Side-chain replacements in a minibinder against a PRC-barrel protein

The surface covered by this binder was a patch of leucines and a proline, bordered by acidic residues and an arginine, spread over strands, loops and short helical segments. It belongs to a PRC-barrel domain-containing protein from Actinomycetota, and the sequence used may be just one domain of that protein.

Target sequence: MSERSGVELLGLPVRLHGLQLGQPSDLLLDRETMRAVGIDVVCGDEAHRFLPFATAAISDDAITITSPLVLLEVDELAFYRSRSFTLRSLRGRPVERRGTRVGTLHDVVIAPDGELAAVLVERDGSTERVPFDGKLRFAPERRSAA

Starting binder, 93 residues: MREVDNYGYALIVHFAENNGKDERVKRVLRKWFFRFLRRMKRKGFSDEEILRILLSDVAELFGEDLEEYLELIKEFYLEVLEEFNEEEEEEER

Here is the predicted structure of the unmutated complex.
Amino acid sequence: MSERSGVELLGLPVRLHGLQLGQPSDLLLDRETMRAVGIDVVCGDEAHRFLPFATAAISDDAITITSPLVLLEVDELAFYRSRSFTLRSLRGRPVERRGTRVGTLHDVVIAPDGELAAVLVERDGSTERVPFDGKLRFAPERRSAA
Amino acid sequence: MREVDNYGYALIVHFAENNGKDERVKRVLRKWFFRFLRRMKRKGFSDEEILRILLSDVAELFGEDLEEYLELIKEFYLEVLEEFNEEEEEEER
């Protein structure tokens, strides 16, 4: 797997043996490390379940899993949500570098091992890739997406 | 809304292939059956109609190697249905 944007990942169906079990609805990033920890998946019963990032095989056309049991139930998810940003909550935040605004967060770029390689920012109608480092900060969300 | 929930059917297949003995699968499938029952009852289906729909859908998954699996699935479903009806009665009190 090469690097992929968060939006690209959310467009891939979650499949078990070719059968679609659900569709990603959000990406979870650890608040401290900013690594991808998992994917919020909406299944056919409208329930949200959590797919740990390490259990997924990501290809050009699907996110493949080996068992329905790797999808964790929502009552098991609350712990992970409390420790994570969601991509939906991050999109639209001002991105700053050393106190200077770089642009508005549009998307993230995730390396194959789950590391945040870069962010995509919008500035003056253009989208630019900015490598992630310890100098980037995301301004607080104006209204909770909660 | 989907008419077919492939996640639930994957759970049912996994349950049957483990001869109904995997306790983690049973716990997860019980939760799925609860959601299924709530959804179907809100649409106005009776318990008899829901069972018929479930067994018809399940039969399509397994083809002709199926009778033992259908009995196993039906038995567990009916246990869950009884639990579901008891919990609904307690909540209405």
């Amino acid at each position: 797997m090469s690097e992929r944007s968060g939006v690209e990942l959310l467009g891939l169906p979650v499949r078990l043996h070719g059968l679609q079990l659900g569709q990603p609805s959000d990406l979870l990033l650890d608040r401290e490390t900013m690594r991808a920890v998992g994917i919020d998946v909406v299944c056919g019963d409208e329930a949200h379940r959590f797919l740990p990032f390490a259990t997924a095989a990501i290809s050009d056309d699907a996110i493949t899993i080996t068992s329905p049991l790797v999808l964790l139930e929502v009552d098991e998810l609350a712990f992970y949500r409390s420790r994570s940003f969601t991509l939906r909550s991050l999109r639209g935040r001002p991105v700053e570098r050393r106190g200077t605004r770089v642009g508005t967060l549009h998307d993230v770029v995730i390396a194959p091992d789950g590391e945040l390689a870069a962010v995509l920012v919008e500035r003056d109608g253009s989208t630019e890739r900015v490598p992630f480092d310890g100098k980037l900060r995301f301004a607080p969300e104006r209204r909770s997406a909660a | 809304m989907r008419e077919v929930d492939n996640y639930g059917y994957a759970l049912i297949v996994h349950f049957a292939e483990n001869n109904g003995k995997d306790e983690r699968v049973k716990r997860v499938l019980r939760k799925w059956f609860f959601r299924f029952l709530r959804r179907m009852k809100r649409k106005g289906f009776s318990d008899e109609e829901i069972l018929r729909i479930l067994l018809s859908d399940v039969a399509e998954l397994f083809g002709e190697d199926l009778e033992e699996y259908l009995e196993l699935i039906k038995e567990f479903y009916l246990e869950v249905l009884e639990e579901f009806n008891e919990e609904e009665e307690e909540e209405e009190r």

All structures and binding outcomes here came from computation, and none was measured.

The binder initially met the target with its N-terminal loop and first two helices. Helix 1 lay across target Leu19, Leu21 and Pro68, while helix 2 ran past target Leu69, Glu73 and Asp45. A script chose the replacements, and each mutant was built on and compared with the current lead, at first the starting design. Replacements always refer to the binder.

The first mutant combined L11M and V25I, and predicted affinity decreased. In helix 1, Leu11 had rested on target Pro68, and methionine reached Leu69 as well. In helix 2, isoleucine kept valine's contact with Leu69, while elsewhere binder Asn6 lost target Leu21. The longer or bulkier side chains may have crowded this patch, but their effects could not be separated.

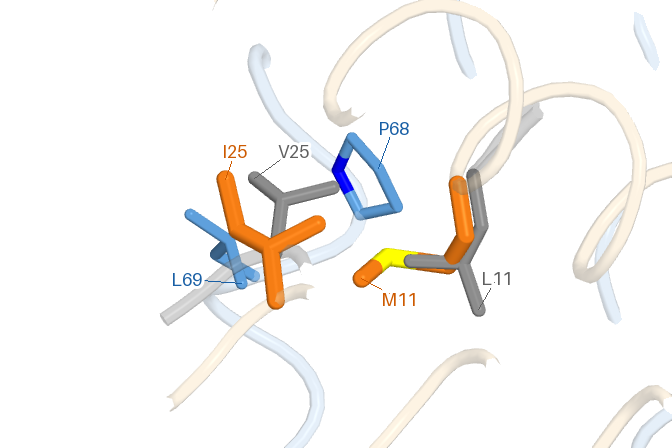
L11M and V25I beside target Pro68 and Leu69, with old side chains in gray, new ones in orange and target residues in blue. Each close-up shows one of several predicted models, with close polar atoms joined by dashes; the description keeps to bonds found in a majority of the models.

W32R with R39K was expected to give a much weaker binder. Both original helix 2 residues had leaned against target Asp45. Arg32 formed a salt bridge with that aspartate but also came close to the positive charge of target Arg49, and Lys39 made no lasting contact. Repulsion and lost packing may have outweighed the new ion pair, though neither replacement was tested alone.

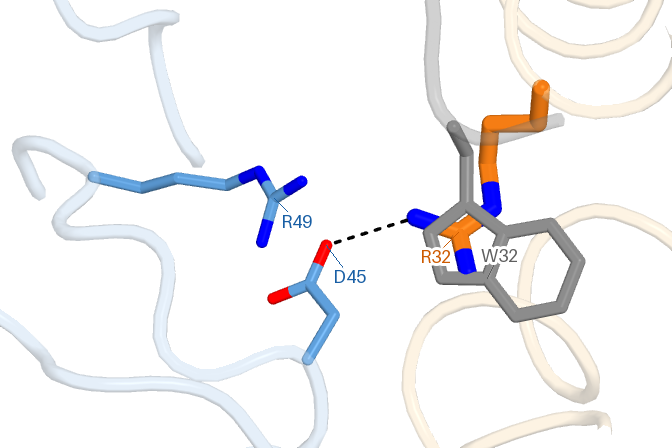
W32R with target Asp45 and Arg49.

A10S, in helix 1, was predicted to be neutral. Serine sat against target Pro68 as alanine had, and binder Tyr7 gained a hydrogen bond to target Arg49. The site apparently tolerated a hydroxyl on a small side chain, and the starting design remained the lead.

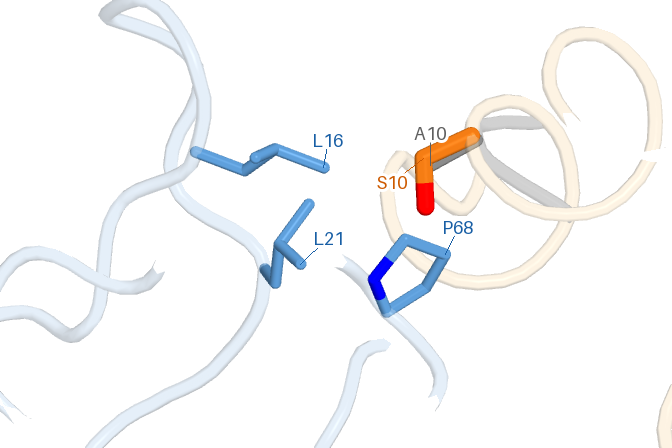
A10S with target Leu16, Leu21 and Pro68.

V28S was computed to be unfavorable. Valine had given helix 2 a nonpolar contact with target Leu69, whereas serine left that leucine and only grazed Glu73. A polar hydroxyl was probably a poor neighbor for the leucine side chain.

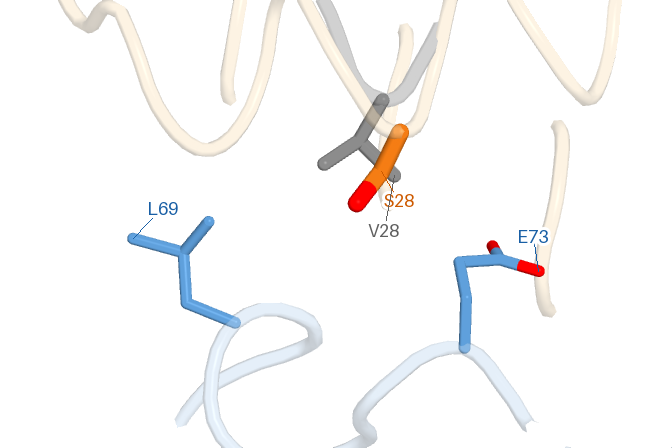
V28S with target Leu69 and Glu73.

The mutant carrying L11F and R35M was far less likely to bind, by the model. Phenylalanine touched both target Pro68 and Leu69. In helix 2, Arg35 had lain against target Ala47 and formed a salt bridge with Glu73, and methionine kept neither interaction. The binder shifted on the target, and its Asp5 lost a hydrogen bond to the backbone of target Asp45. Either replacement could have driven the movement.

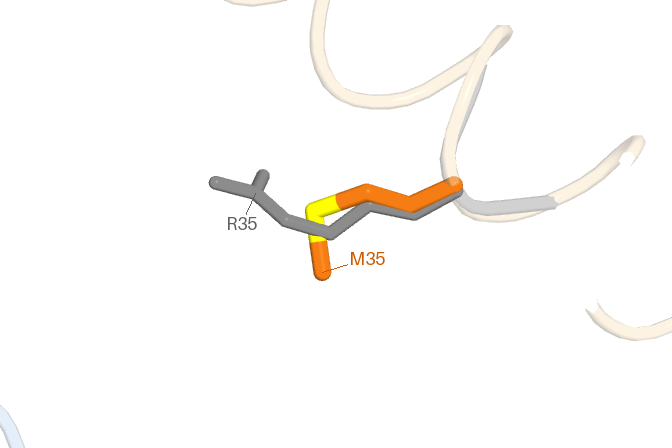
R35M, with the old binder overlaid on the new pose and no target residue near enough to be drawn.

With D5E, in the N-terminal loop, predicted affinity fell. Aspartate had nestled against target Gly44 and Asp45, hydrogen bonding to the latter's backbone despite their like charges. Glutamate made no stable contact, and binder Asn6 and Arg35 lost target Leu21 and Ala47, respectively. The longer acid may have been awkward beside this acidic loop and unsettled other parts of the interface.

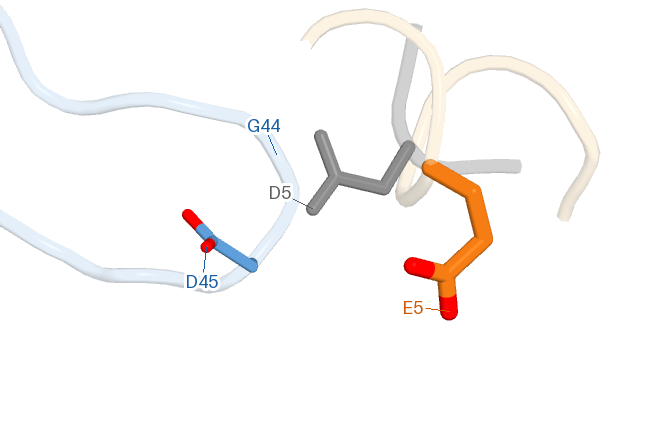
D5E with target Gly44 and Asp45.

M1H left predicted affinity essentially unchanged. Neither residue at the tip of the binder engaged the target consistently. Binder Asp5 lost its contacts here too, while Val4 picked up target Gly44, so losing the Asp5 contacts was not necessarily costly in itself.

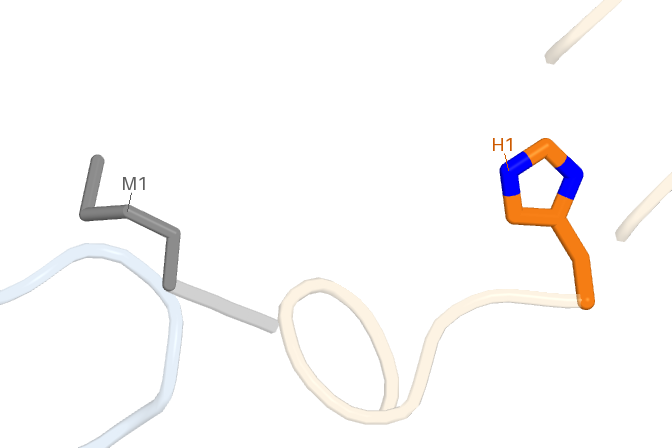
M1H, with the old binder superimposed on the new pose and no target residue close enough to show.

R35M on its own was predicted to be deleterious. Methionine again gave up the contact with target Ala47 and the salt bridge to Glu73. It also removed a positive charge from beside target Arg49, but arginine's pairing with an acid seemed to be worth more than that relief. The penalty was smaller than in the double mutant, suggesting that L11F had added to it.

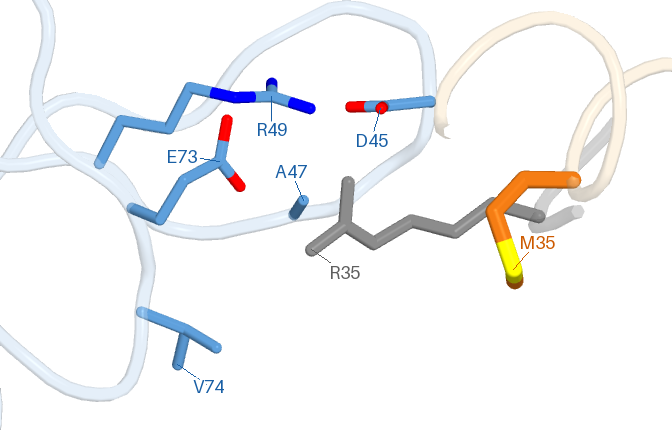
R35M with target Asp45, Ala47, Arg49 and Glu73.

V25A was expected to make a stronger binder. Alanine still touched target Leu69, as valine had, and binder His14 now met that leucine too. A smaller side chain may have let the two helices settle more comfortably around it, which would fit the earlier result with isoleucine. This mutant became the current lead.

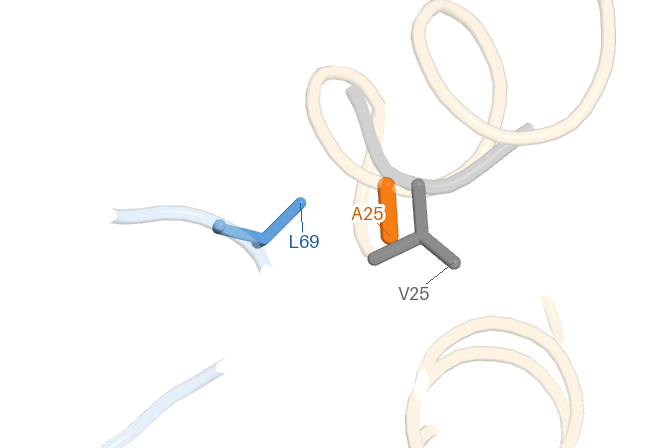
V25A with target Leu69.

L11Y was computed to be strongly unfavorable. Tyrosine extended leucine's contact with target Pro68 to Leu69, but binder Arg24 and Ala25 lost their packing against Leu69, and Asn6 lost target Leu21. The ring appeared to win its extra contact by displacing helix 2 from the same leucine.

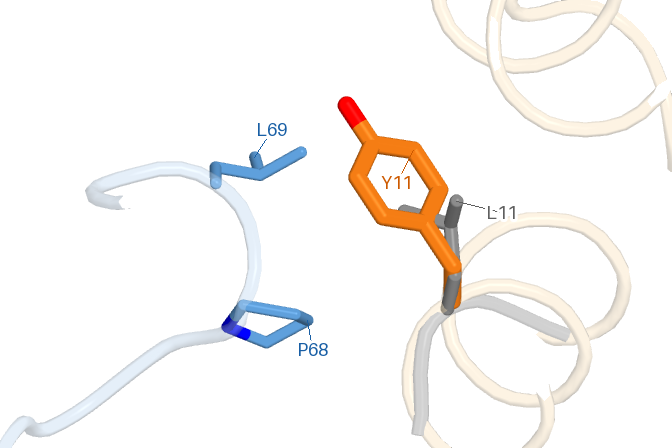
L11Y with target Pro68 and Leu69.

When H14E and K31R were made together, predicted affinity increased. In helix 1, His14 had touched target Leu69, whereas glutamate lay against both Pro68 and Leu69 and hydrogen bonded to Ser67. In helix 2, Lys31 had only skimmed target Glu73, while arginine rested against it and formed a salt bridge with Asp75. Both suited the polar rim of the patch, so neither could be credited alone. The pair joined V25A in the current lead.

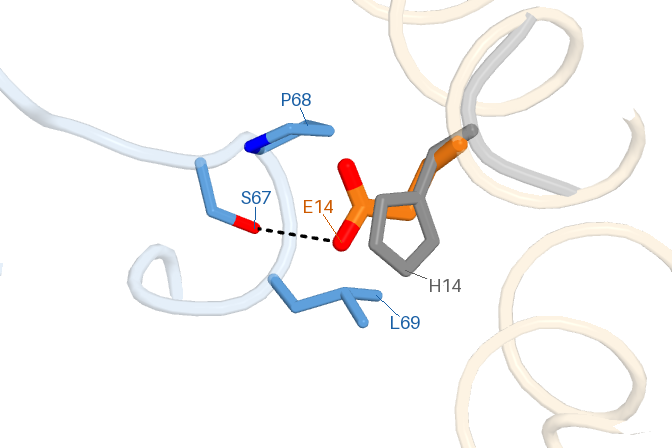
H14E with target Ser67, Pro68 and Leu69.

L11F, now without a partner replacement, was predicted to be highly deleterious. Phenylalanine again spanned target Pro68 and Leu69, where leucine had met only the proline. Binder Glu14 lost its hydrogen bond to Ser67, Val28 slid from Leu69 to Glu73, and Asn6 lost Leu21. Since phenylalanine lacks tyrosine's hydroxyl, the bulk of the ring was the likelier problem with both.

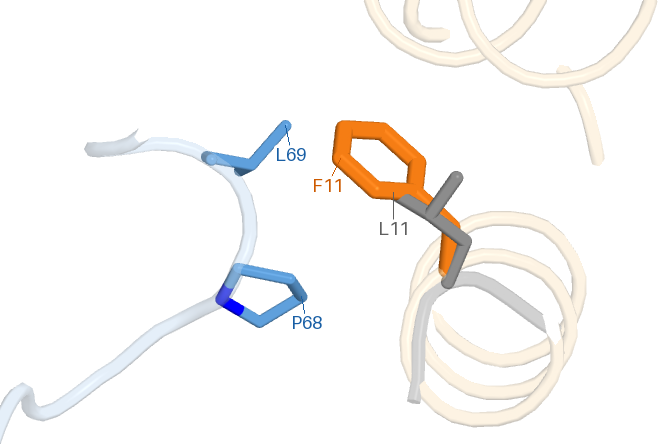
L11F with target Pro68 and Leu69.

M1Q was computed to be neutral. Like methionine and histidine, glutamine found no regular partner on the target. Binder Asp5 again let go of the target loop, and binder Arg27 gained a salt bridge to target Glu76, with no net predicted benefit. The lead kept Met1.

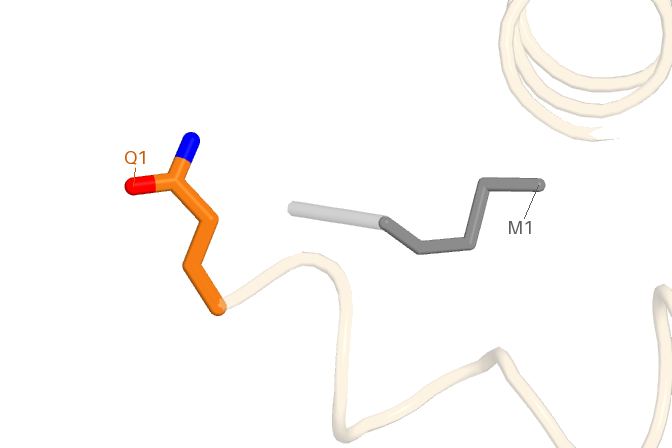
M1Q, with the old binder laid over the new pose and no target residue within drawing range.

Y7R made the design less likely to bind, by the model. From helix 1, tyrosine had contacted target Leu21, Cys43, Arg49, Pro68 and Leu71, with hydrogen bonds to Arg49 and Glu73. Arginine formed a salt bridge with Glu73 but lost Leu21 and Pro68 and put its charge beside Arg49. This partly nonpolar site seemed to prefer a broad, uncharged ring with a polar tip.

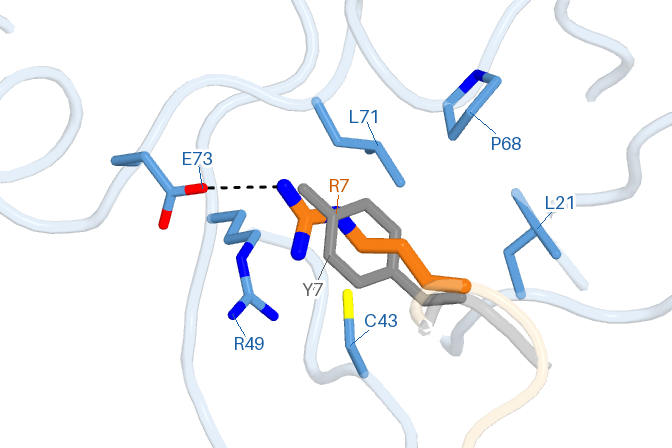
Y7R with target Leu21, Cys43, Arg49, Pro68, Leu71 and Glu73.

V28A made little difference to predicted affinity and was not kept. Alanine only brushed target Leu69, which valine had contacted fully, and binder Trp32 regained target Asp45. Set beside V28S, this suggested that staying nonpolar mattered more than size here, although the two were made on different leads.

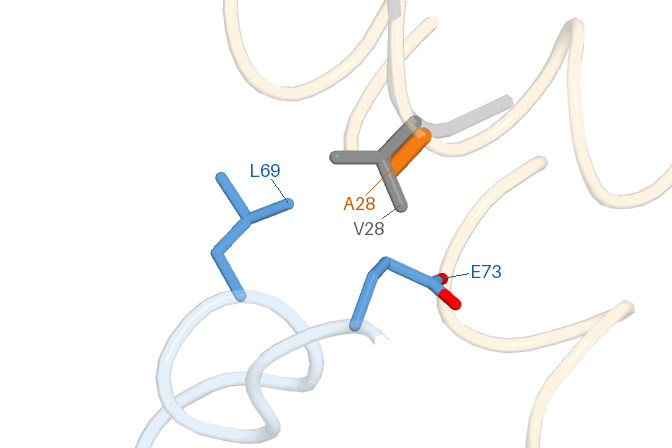
V28A with target Leu69 and Glu73.

D5M with R31S was predicted to be neutral overall. Methionine gave up aspartate's contacts with target Gly44 and Asp45, and serine lost the salt bridge to Asp75 and hardly reached Glu73. Removing an acid from beside Asp45 might have offset those losses, or the lost contacts may have been worth little. The pair could not distinguish these readings, and the lead stayed as it was.

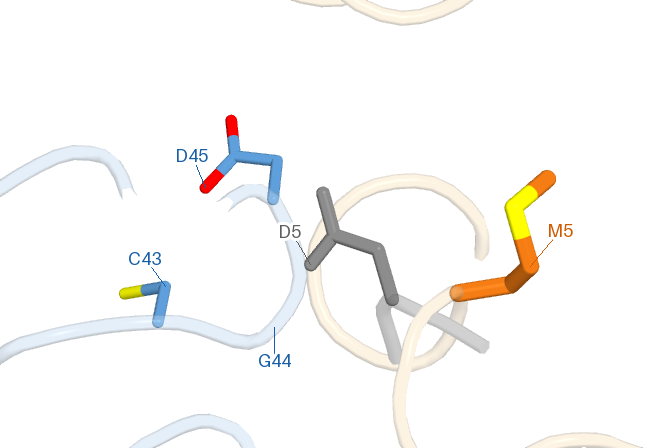
D5M with target Cys43, Gly44 and Asp45.

Y9F, in helix 1, was computed to be favorable and became the current lead. Neither tyrosine nor phenylalanine held a persistent contact with the target. Elsewhere, binder Tyr7 lost target Leu21, Glu14 lost its hydrogen bond to Ser67, and Arg39 lost Asp45. The contacts did not explain the gain.

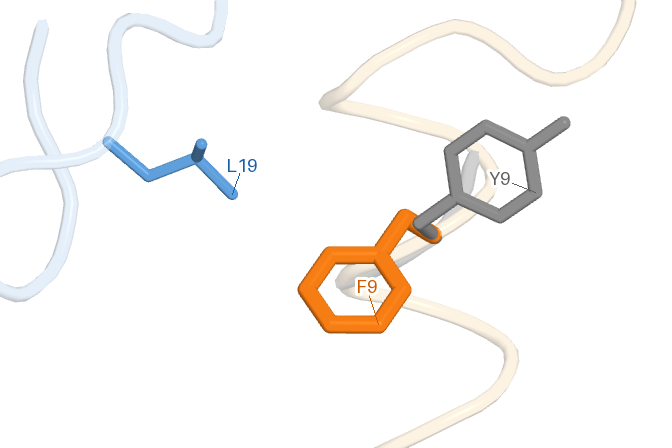
Y9F with target Leu19.

That mutant was the best design overall, carrying Y9F, H14E, V25A and K31R. It was expected to be a much stronger binder than the starting design, and its interface was predicted with confidence.

Final binder: MREVDNYGFALIVEFAENNGKDERAKRVLRRWFFRFLRRMKRKGFSDEEILRILLSDVAELFGEDLEEYLELIKEFYLEVLEEFNEEEEEEER

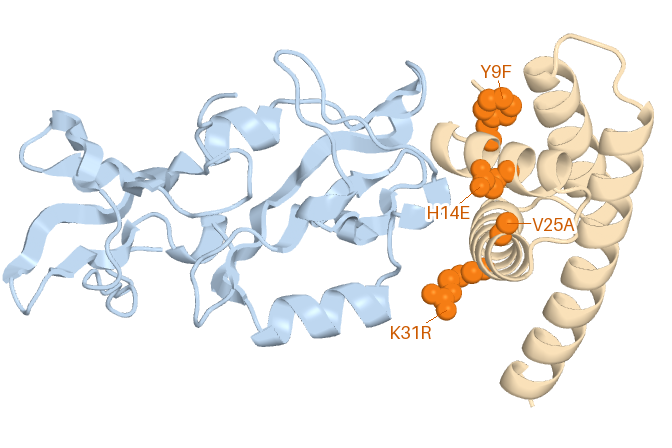
The whole final complex, with the target in pale blue, the binder in pale orange and side chains that differ from the start as orange spheres.

Taken together, the predictions favored a close, uncrowded fit around target Pro68 and Leu69. On the binder, that meant a small residue at position 10, leucine at 11, alanine at 25 and a small nonpolar side chain at 28. Tyr7 made the broadest contact, reaching target Cys43, Arg49, Pro68 and Leu71, and was preferred to arginine. Binder Asn6 and Arg24 hydrogen bonded to the backbones of target Gln20 and Leu69, respectively, but were never varied.

Around the rim, the predictions favored keeping Arg35 within reach of a target acid, Glu73 at the start and Asp45 in the final design. Glu14 and Arg31 were favored as a pair, although the Arg31 salt bridge did not appear essential. Phenylalanine was preferred at position 9 for no evident reason, and position 1 was indifferent to the residues tried. The changes to avoid were aromatic rings at 11, serine at 28, glutamate at 5 and, probably, new positive charges beside target Arg49, since arginine at 7 or 32 gained a salt bridge in mutants that were still predicted to bind more weakly.